# A nanobody against the helical surface of FliS

The target, the flagellar secretion chaperone FliS from an unclassified Candidatus Tectomicrobia: MNARNSYAAYRDVGVKTASPVQLVVLLYEGAVKHIRKGEALLQGEDTFHEAAEHLLKAMGIITELAGVLKPHASPELARNLSGIYQYVLGLISKSLRERDPEALPEAAGIMESLGAAWREISQGAA

The starting nanobody, 114 residues long: QVQLQESGGGLVQAGGSLRLSCAASGSVISRGIVGWYRQAPGKQREFVAISIRDKNYYAGSVKGRFTISRDNAKNTVYLQMNSLEPEDTAVYYCNVILGLSGYWGQGTQVTVSA

Predicted starting complex, target first:
């Protein structure tokens, strides 16, 4: 059985029944994946262009997170998250400017921790 | 409705220390994402520290000097601020994210004199 087919079927069912929170979890996971891929590629030789593509994708996802939450978020929640996102975007941007992965573990860590907290919410944990 | 109340601000000389407290009216500190932000005159509110589950993160400008902690039994969040600098002068706000809800306190003034 093809693992991709099983994943695709699961994702489709999840989207049809998912709350906005579950969709946000997928975005967090995508951001973490791209940050970590970019980090690894910055440590390689002649891979900066590919690293930058991943880091820019991660920045795009983080920028989009506030928009995905906006219809469902209070102004207070939006302010909380905006500050954190701006900080993480700054870490990624610094890494791109300096071609230096040093700040990326912290960026990925923050996003992974936030995603884990949102995952608990999407699973109905009180 | 969750309400947050900061305390512990004040005037301190550079190099000094303060401990800020944030008491929550509901039982939300143990389950929430808790944090501290600050706003200096004429600037946007900026991230200082955040505690997510069992991990703490800090803005680069305060790393090593500030420590966030929580006391779940007292439903209270703390910010220990050491080696204070005039650039730390701001109104400090605590916040809690619980589910899709965000809560802010009213803020406490910290003023660091040269």
């Amino acid at each position: 059985m093809n693992a991709r087919n099983s994943y695709a079927a699961y994702r489709d069912v999840g989207v049809k029944t998912a709350s906005p929170v579950q969709l946000v979890v997928l975005l967090y996971e995508g951001a973490v994946k791209h940050i970590r891929k970019g980090e690894a590629l910055l440590q390689g030789e002649d891979t900066f262009h590919e690293a930058a593509e991943h880091l820019l994708k991660a920045m795009g996802i983080i920028t989009e997170l506030a928009g995905v939450l906006k219809p469902h978020a209070s102004p207070e929640l939006a302010r909380n998250l905006s500050g954190i996102y701006q900080y993480v975007l700054g870490l990624i941007s610094k890494s791109l400017r300096e071609r230096d992965p040093e700040a990326l573990p912290e960026a990925a860590g923050i996003m992974e921790s936030l995603g884990a907290a949102w995952r608990e919410i999407s699973q109905g944990a009180a | 409705q969750v309400q947050l109340q900061e305390s512990g601000g004040g005037l301190v000389q550079a190099g000094g220390s303060l401990r800020l407290s944030c008491a929550a009216s509901g039982s939300v500190i143990s389950r929430g994402i808790v944090g501290w932000y600050r706003q200096a005159p004429g600037k946007q509110r900026e991230f200082v520290a955040i505690s997510i589950r069992d991990k703490n993160y800090y803005a680069g400008s305060v790393k090593g000097r500030f420590t966030i902690s929580r006391d779940n039994a007292k439903n209270t969040v703390y910010l220990q601020m050491n080696s204070l600098e005039p650039e730390d002068t701001a109104v400090y706000y605590c916040n809690v994210i619980l589910g899709l809800s965000g809560y802010w306190g009213q803020g406490t003034q910290v003023t660091v004199s040269a």

The site lay mainly on target helices, spanning H72 to Y87 and E106 to I121. All three CDRs and several framework residues met it. Numbering is sequential along each chain, not an antibody scheme. All structures and binding outcomes here came from computation, and none was measured. Each variant was made from the best design so far, called the template, and compared with it. Changes always refer to the nanobody.

## The CDR2 and CDR3 loops

L100M, in CDR3, left predicted affinity about the same. Leucine had packed against the target's W118, and the longer, flexible methionine also reached L69 and H72. The added contacts brought no clear benefit, so the template stayed.

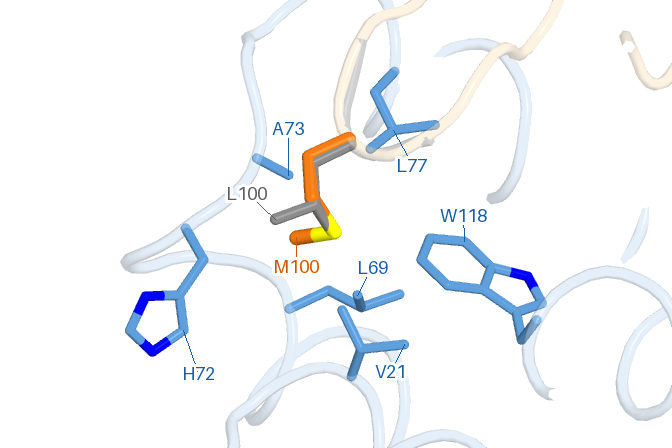
L100M near target L69, H72 and W118, with the old side chain gray, the new one orange and target residues blue. Only one of the repeated predictions is pictured each time, with dashes for its possible hydrogen bonds; the text counts only contacts that most of the models share.

Y57L/Y103D scored below the template and could not be placed confidently on FliS. In CDR2, Y57 had covered target G109 and I110 and hydrogen-bonded to S113 and the G109 backbone. Leucine lacks both ring and hydroxyl, while D103 put an acid where CDR3 had grazed the target's acidic E76. Either could have hurt.

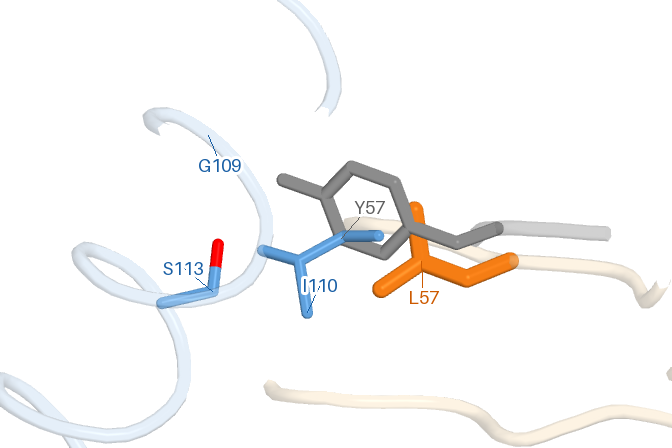
Y57L with target G109, I110 and S113.

A59I made no real difference to predicted affinity and was set aside. The CDR2 alanine had only brushed target Y87, whereas isoleucine packed against it, apparently to little advantage.

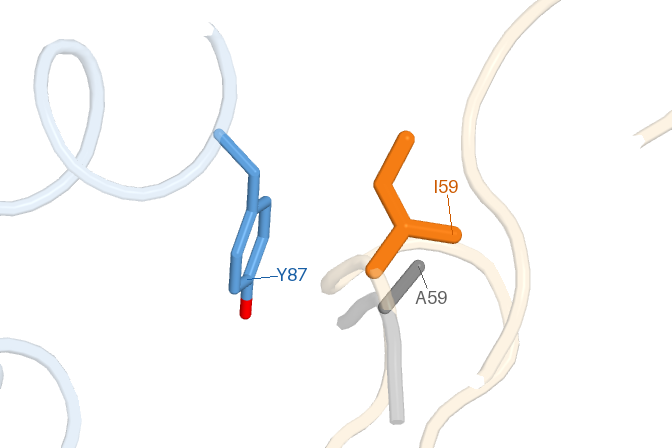
A59I beside target Y87.

With R31K/G99R/G102A, predicted affinity decreased sharply, and no reliable pose emerged. R31 in CDR1 had hydrogen-bonded to the backbone of target A126. Both glycines sat in CDR3, G99 near the target's W118 and I121, and G102 near S74, E76, L77 and N80. New side chains there may have crowded the loop, but the three effects could not be separated.

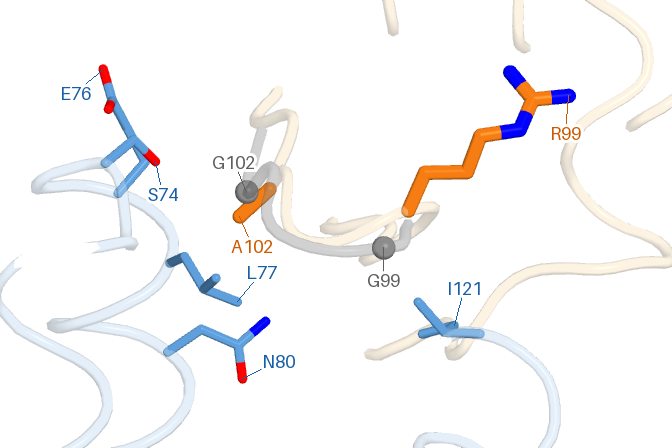
G102A and G99R with target S74, E76, L77, N80 and I121.

Y58I scored above the template and replaced it. This CDR2 position hydrogen-bonded to target Y87 through its backbone, which isoleucine did equally well. Framework Y37 stopped packing on target N80, and the contacts did not explain the gain.

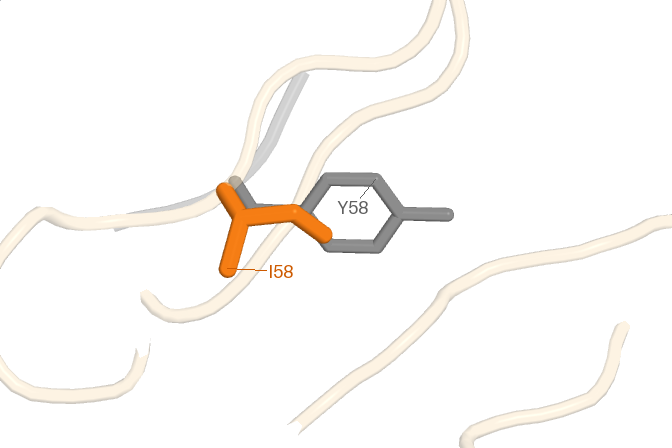
Y58I, with no target residue close enough to be drawn.

I58Y/G102A scored far below the new template, with no dependable pose. Restoring Y58 made this simply the starting nanobody plus G102A. Since the start had a defined pose, the added methyl group near target L77 and N80 was the likely cause of losing it.

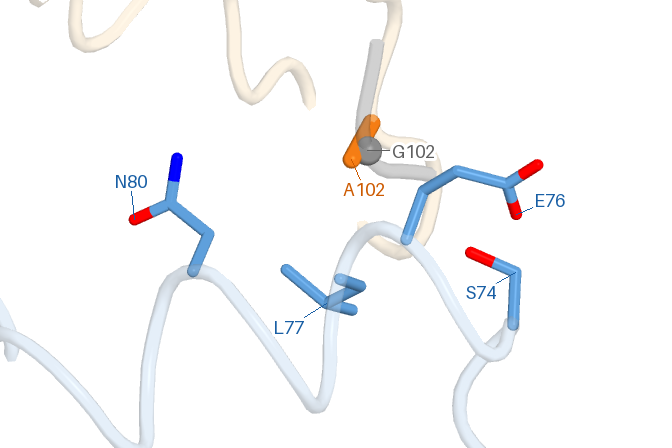
G102A with target S74, E76, L77 and N80.

## The hydrophobic patch and its borders

Predicted affinity decreased steeply for I33L/R53Y/I97T, whose placement was uncertain. I33 in CDR1 had packed on target L114 and A117, I97 in CDR3 on L77, N80 and L81, and R53 in CDR2 had formed a salt bridge with E120. The variant reshaped one hydrophobic contact, made another smaller and more polar, and removed the charge, so no single culprit could be named.

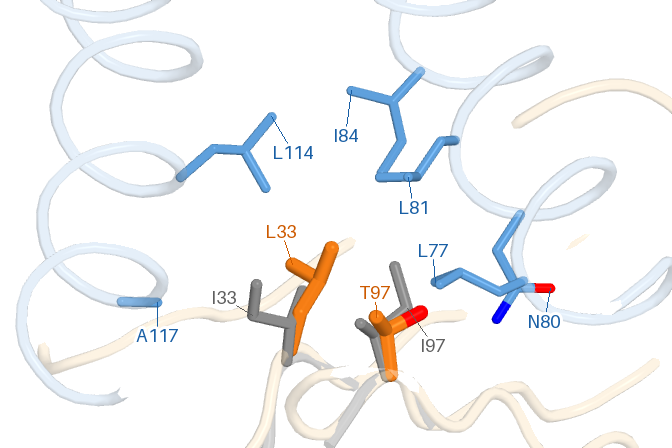
I97T and I33L, laid onto the template's pose, with target L77, N80, L81, L114 and A117.

I52H alone caused a large decrease in predicted affinity and left no trustworthy pose. The CDR2 isoleucine had rested on the target's S113 and L114. A flat, polar imidazole probably fitted that spot poorly and was costly to bury.

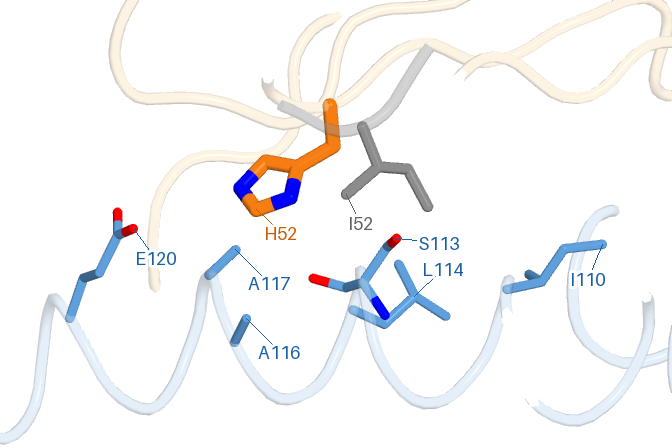
I52H with target S113, L114 and neighbouring residues.

G102R also scored far below the template, without a convincing pose. Arginine might in principle have paired with target E76, but glycine's closeness to that helix probably left no room for a long side chain.

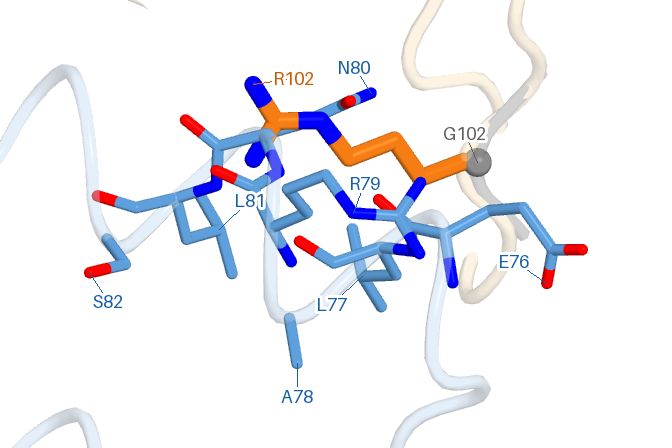
G102R, laid onto the template's pose, with target E76 through S82.

For I50L/Y57V, both in CDR2, predicted affinity decreased greatly and the pose was unresolved. I50 had packed on target I84, and leucine moved its branch point. Valine at 57 could supply neither of tyrosine's hydrogen bonds to target G109 and S113, a plausible but unisolated cause.

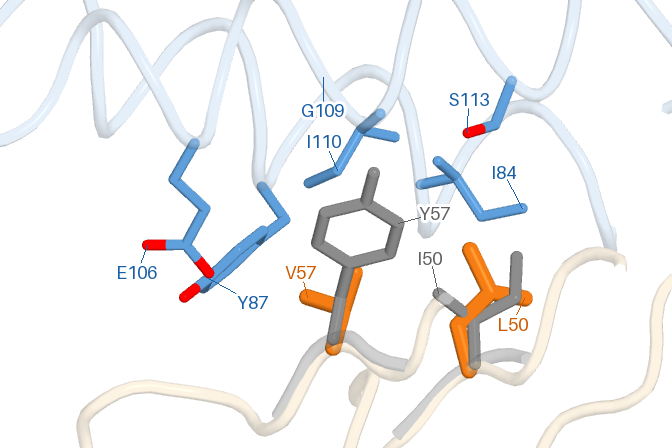
Y57V and I50L with target I84, G109, I110 and S113.

## CDR3 and the neighbouring loops

G99L scored below the template. Glycine had lightly touched target L77, W118 and I121, and leucine packed properly on I121. That contact may have been outweighed by the loss of glycine's backbone freedom.

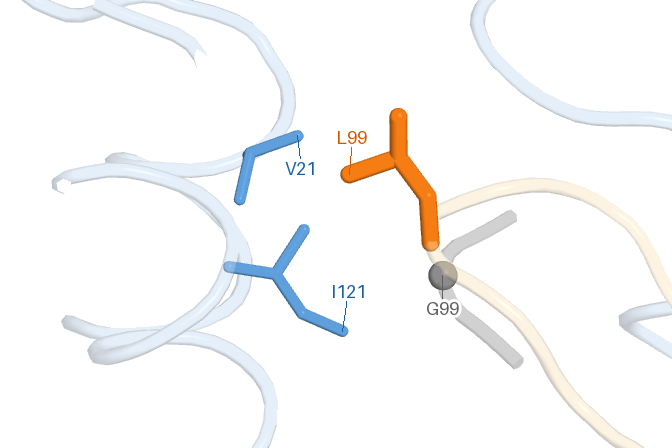
G99L with target V21 and I121.

G102N decreased predicted affinity sharply and gave no confident placement. Although asparagine could hydrogen-bond with polar target neighbours such as S74 and N80, its failure suggested that space or loop shape mattered more than polarity.

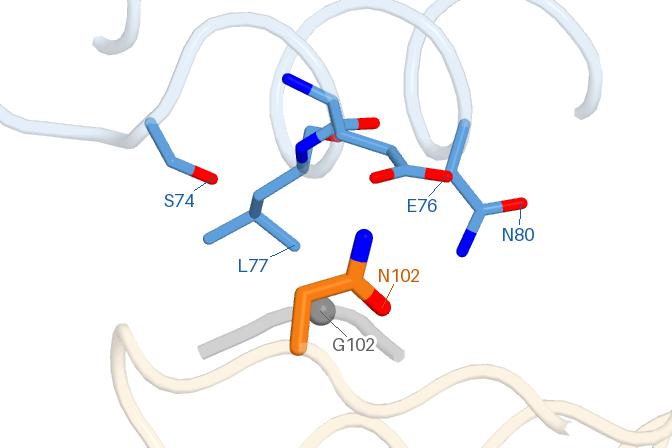
G102N with target S74, E76, L77 and N80.

I33W/G99Y came in below the template. Tryptophan kept I33's contacts with target L114 and A117 and added W118, while Y99 packed on V21 and I121. As with G99L, more packing came with a poorer prediction, though W33 may have shared the blame.

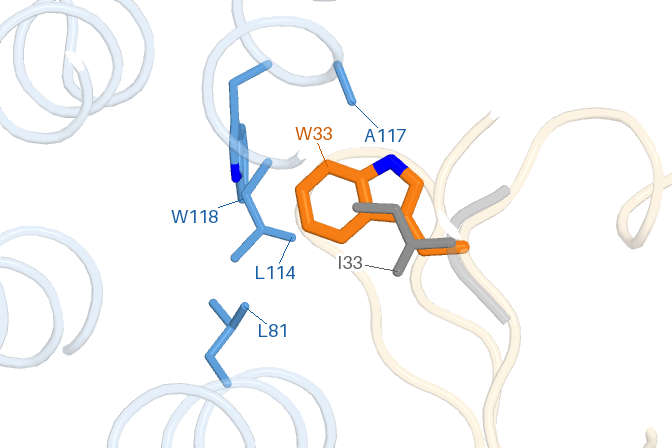
I33W with target L81, L114, A117 and W118.

Y57F/I97L/G99I scored far below the template, and its pose was unreliable. Phenylalanine kept the ring that had lain over target G109 and I110 but lacked the hydroxyl. L97 changed the shape offered to target L77 and L81, and I99 stiffened the loop, so the hydroxyl's share remained unknown.

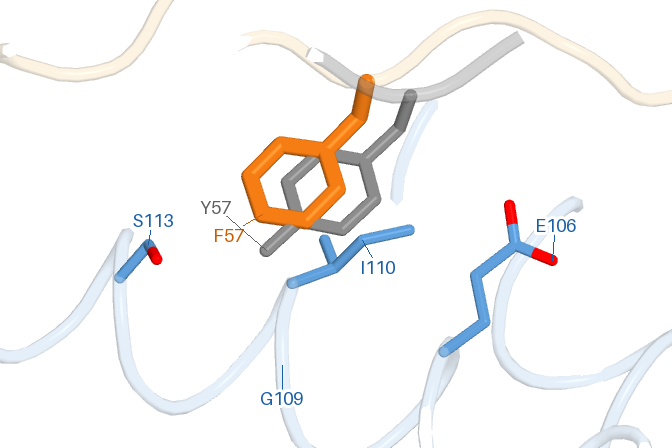
Y57F with target E106, G109, I110 and S113.

I58F/L100W/G102E brought a large decrease in predicted affinity, again with no settled pose. Position 58 had bonded to target Y87 through its backbone, and L100 had packed on V21 and W118, where tryptophan may have been too bulky. Glutamate at 102 added a side chain and a like charge near target E76, which might have been enough by itself.

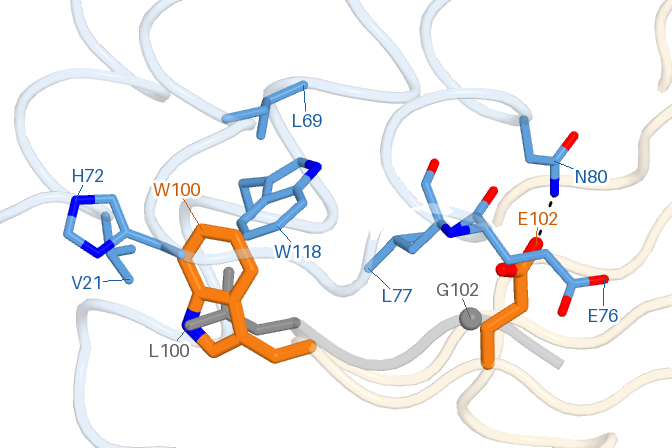
L100W and G102E with target V21, H72, E76, L77, N80 and W118.

Predicted affinity increased with I50T/L100M, which became the template. The smaller, polar T50 gave up the contact with target I84 and made no other lasting one. M100 kept target W118 and exchanged V21 for H72 and L77. L100M had been neutral on the starting nanobody, hinting at a role for T50 or the combination, but T50 was never tried alone.

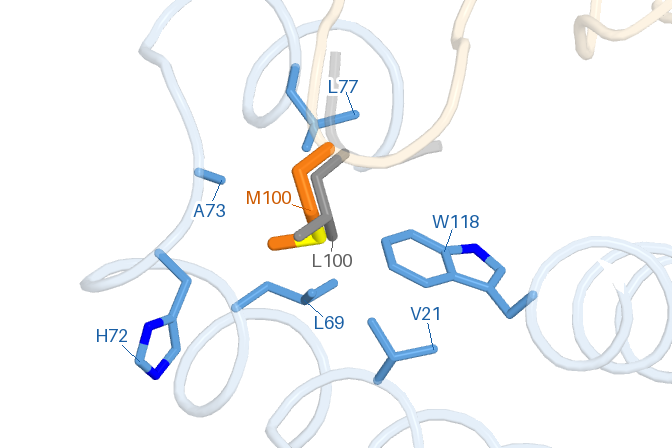
L100M with target V21, H72, L77 and W118.

## CDR2 and the base of CDR3

I52W/Y57F/Y103E scored far below this template and could not be positioned with confidence. Tryptophan put a large ring where I52 had fitted against target S113 and L114. F57 again lacked the hydrogen-bonding hydroxyl, and E103 brought an acid near target E76. Any of these could have contributed.

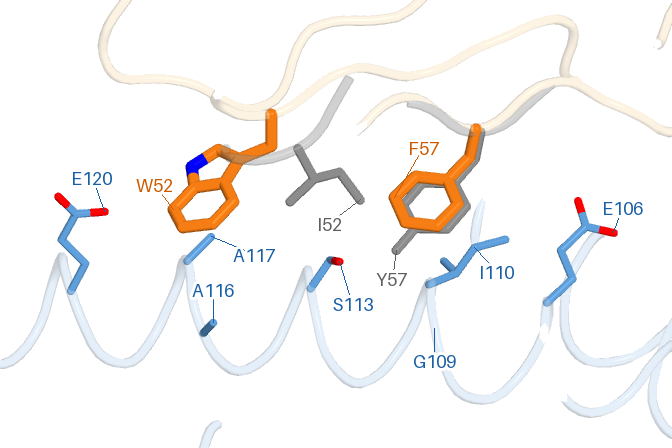
Y57F and I52W, laid onto the template's pose, with target G109, I110, S113 and A117.

I58Y/A59L/N95T increased predicted affinity and was carried forward. Y58 restored the backbone hydrogen bond to target Y87, which had faded in the template. L59 packed on Y87 as alanine by then did, and T95 in CDR3 packed on target N80 as asparagine had. Elsewhere, R31 gained packing on target A126, but framework W104 lost its hydrogen bond to N80 and R45 came near the like-charged R79. No change could be credited alone, and the best residue at 58 seemed to depend on context.

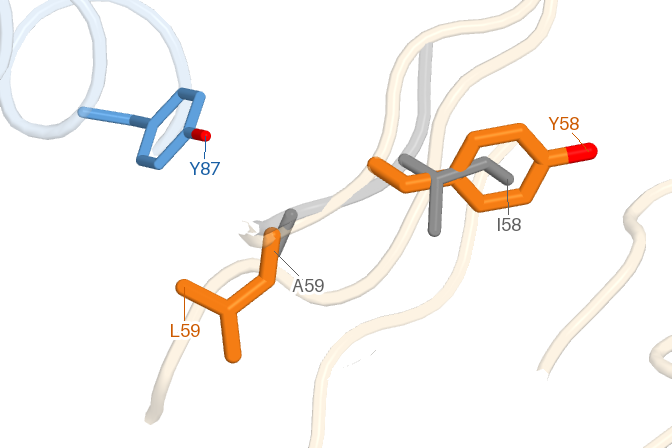
I58Y and A59L beside target Y87.

V96Y/G102S scored far below the template. Position 96 in CDR3 only skimmed target N80, before and after. S102 packed on target E76 and L77 and hydrogen-bonded to N80, but T95 lost its packing on N80 and R31 its packing on A126. Even a small side chain at 102 may have shifted the nanobody, though Y96 could also have contributed.

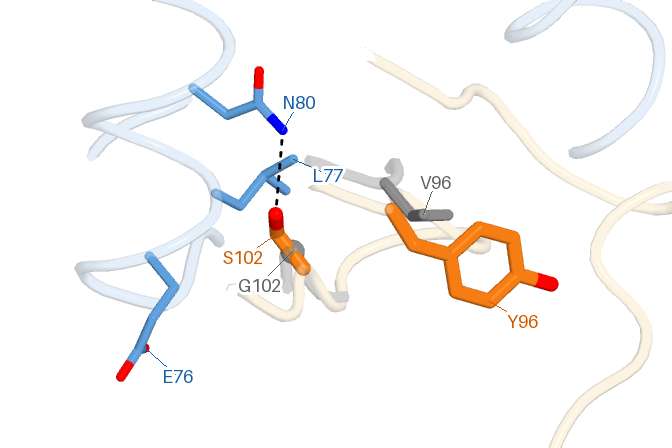
G102S and V96Y with target E76, L77 and N80.

## The interface as a whole

The best design carried I50T/A59L/N95T/L100M, with position 58 back at tyrosine. Its predicted affinity was far above that of the start, and its modelled interface was moderately confident.

Its sequence: QVQLQESGGGLVQAGGSLRLSCAASGSVISRGIVGWYRQAPGKQREFVATSIRDKNYYLGSVKGRFTISRDNAKNTVYLQMNSLEPEDTAVYYCTVILGMSGYWGQGTQVTVSA

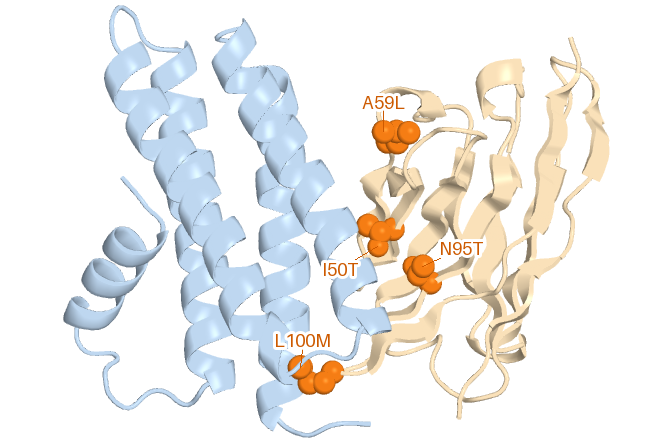
The final complex, with the target pale blue, the nanobody pale orange and side chains that differ from the start as orange spheres.

The predictions favored aliphatic side chains on the target's hydrophobic patch: I52 on L114, I33 on A117, I97 on L77 and L81, and methionine or leucine at 100 on W118. Around these, the best design kept Y57 hydrogen-bonded to target G109 and S113, and R53 and K63 paired with target E120 and E106. Framework Y37 and W104 held the target helix around N80, while F47, L59 and the backbone of 58 met Y87. Of these positions, only 52 was shown to be sensitive by a lone change, and the framework contacts went untested.

The clearest preference was for glycine at 102, where every variant with a side chain scored far lower. The predictions also favored keeping glycine at 99 and avoiding histidine at 52. Less certainly, they argued against bulky rings at 33, 52 and 100, replacing Y57, and placing acids near target E76. Room for CDR3 to lie close to the helices appeared to matter more than extra contacts.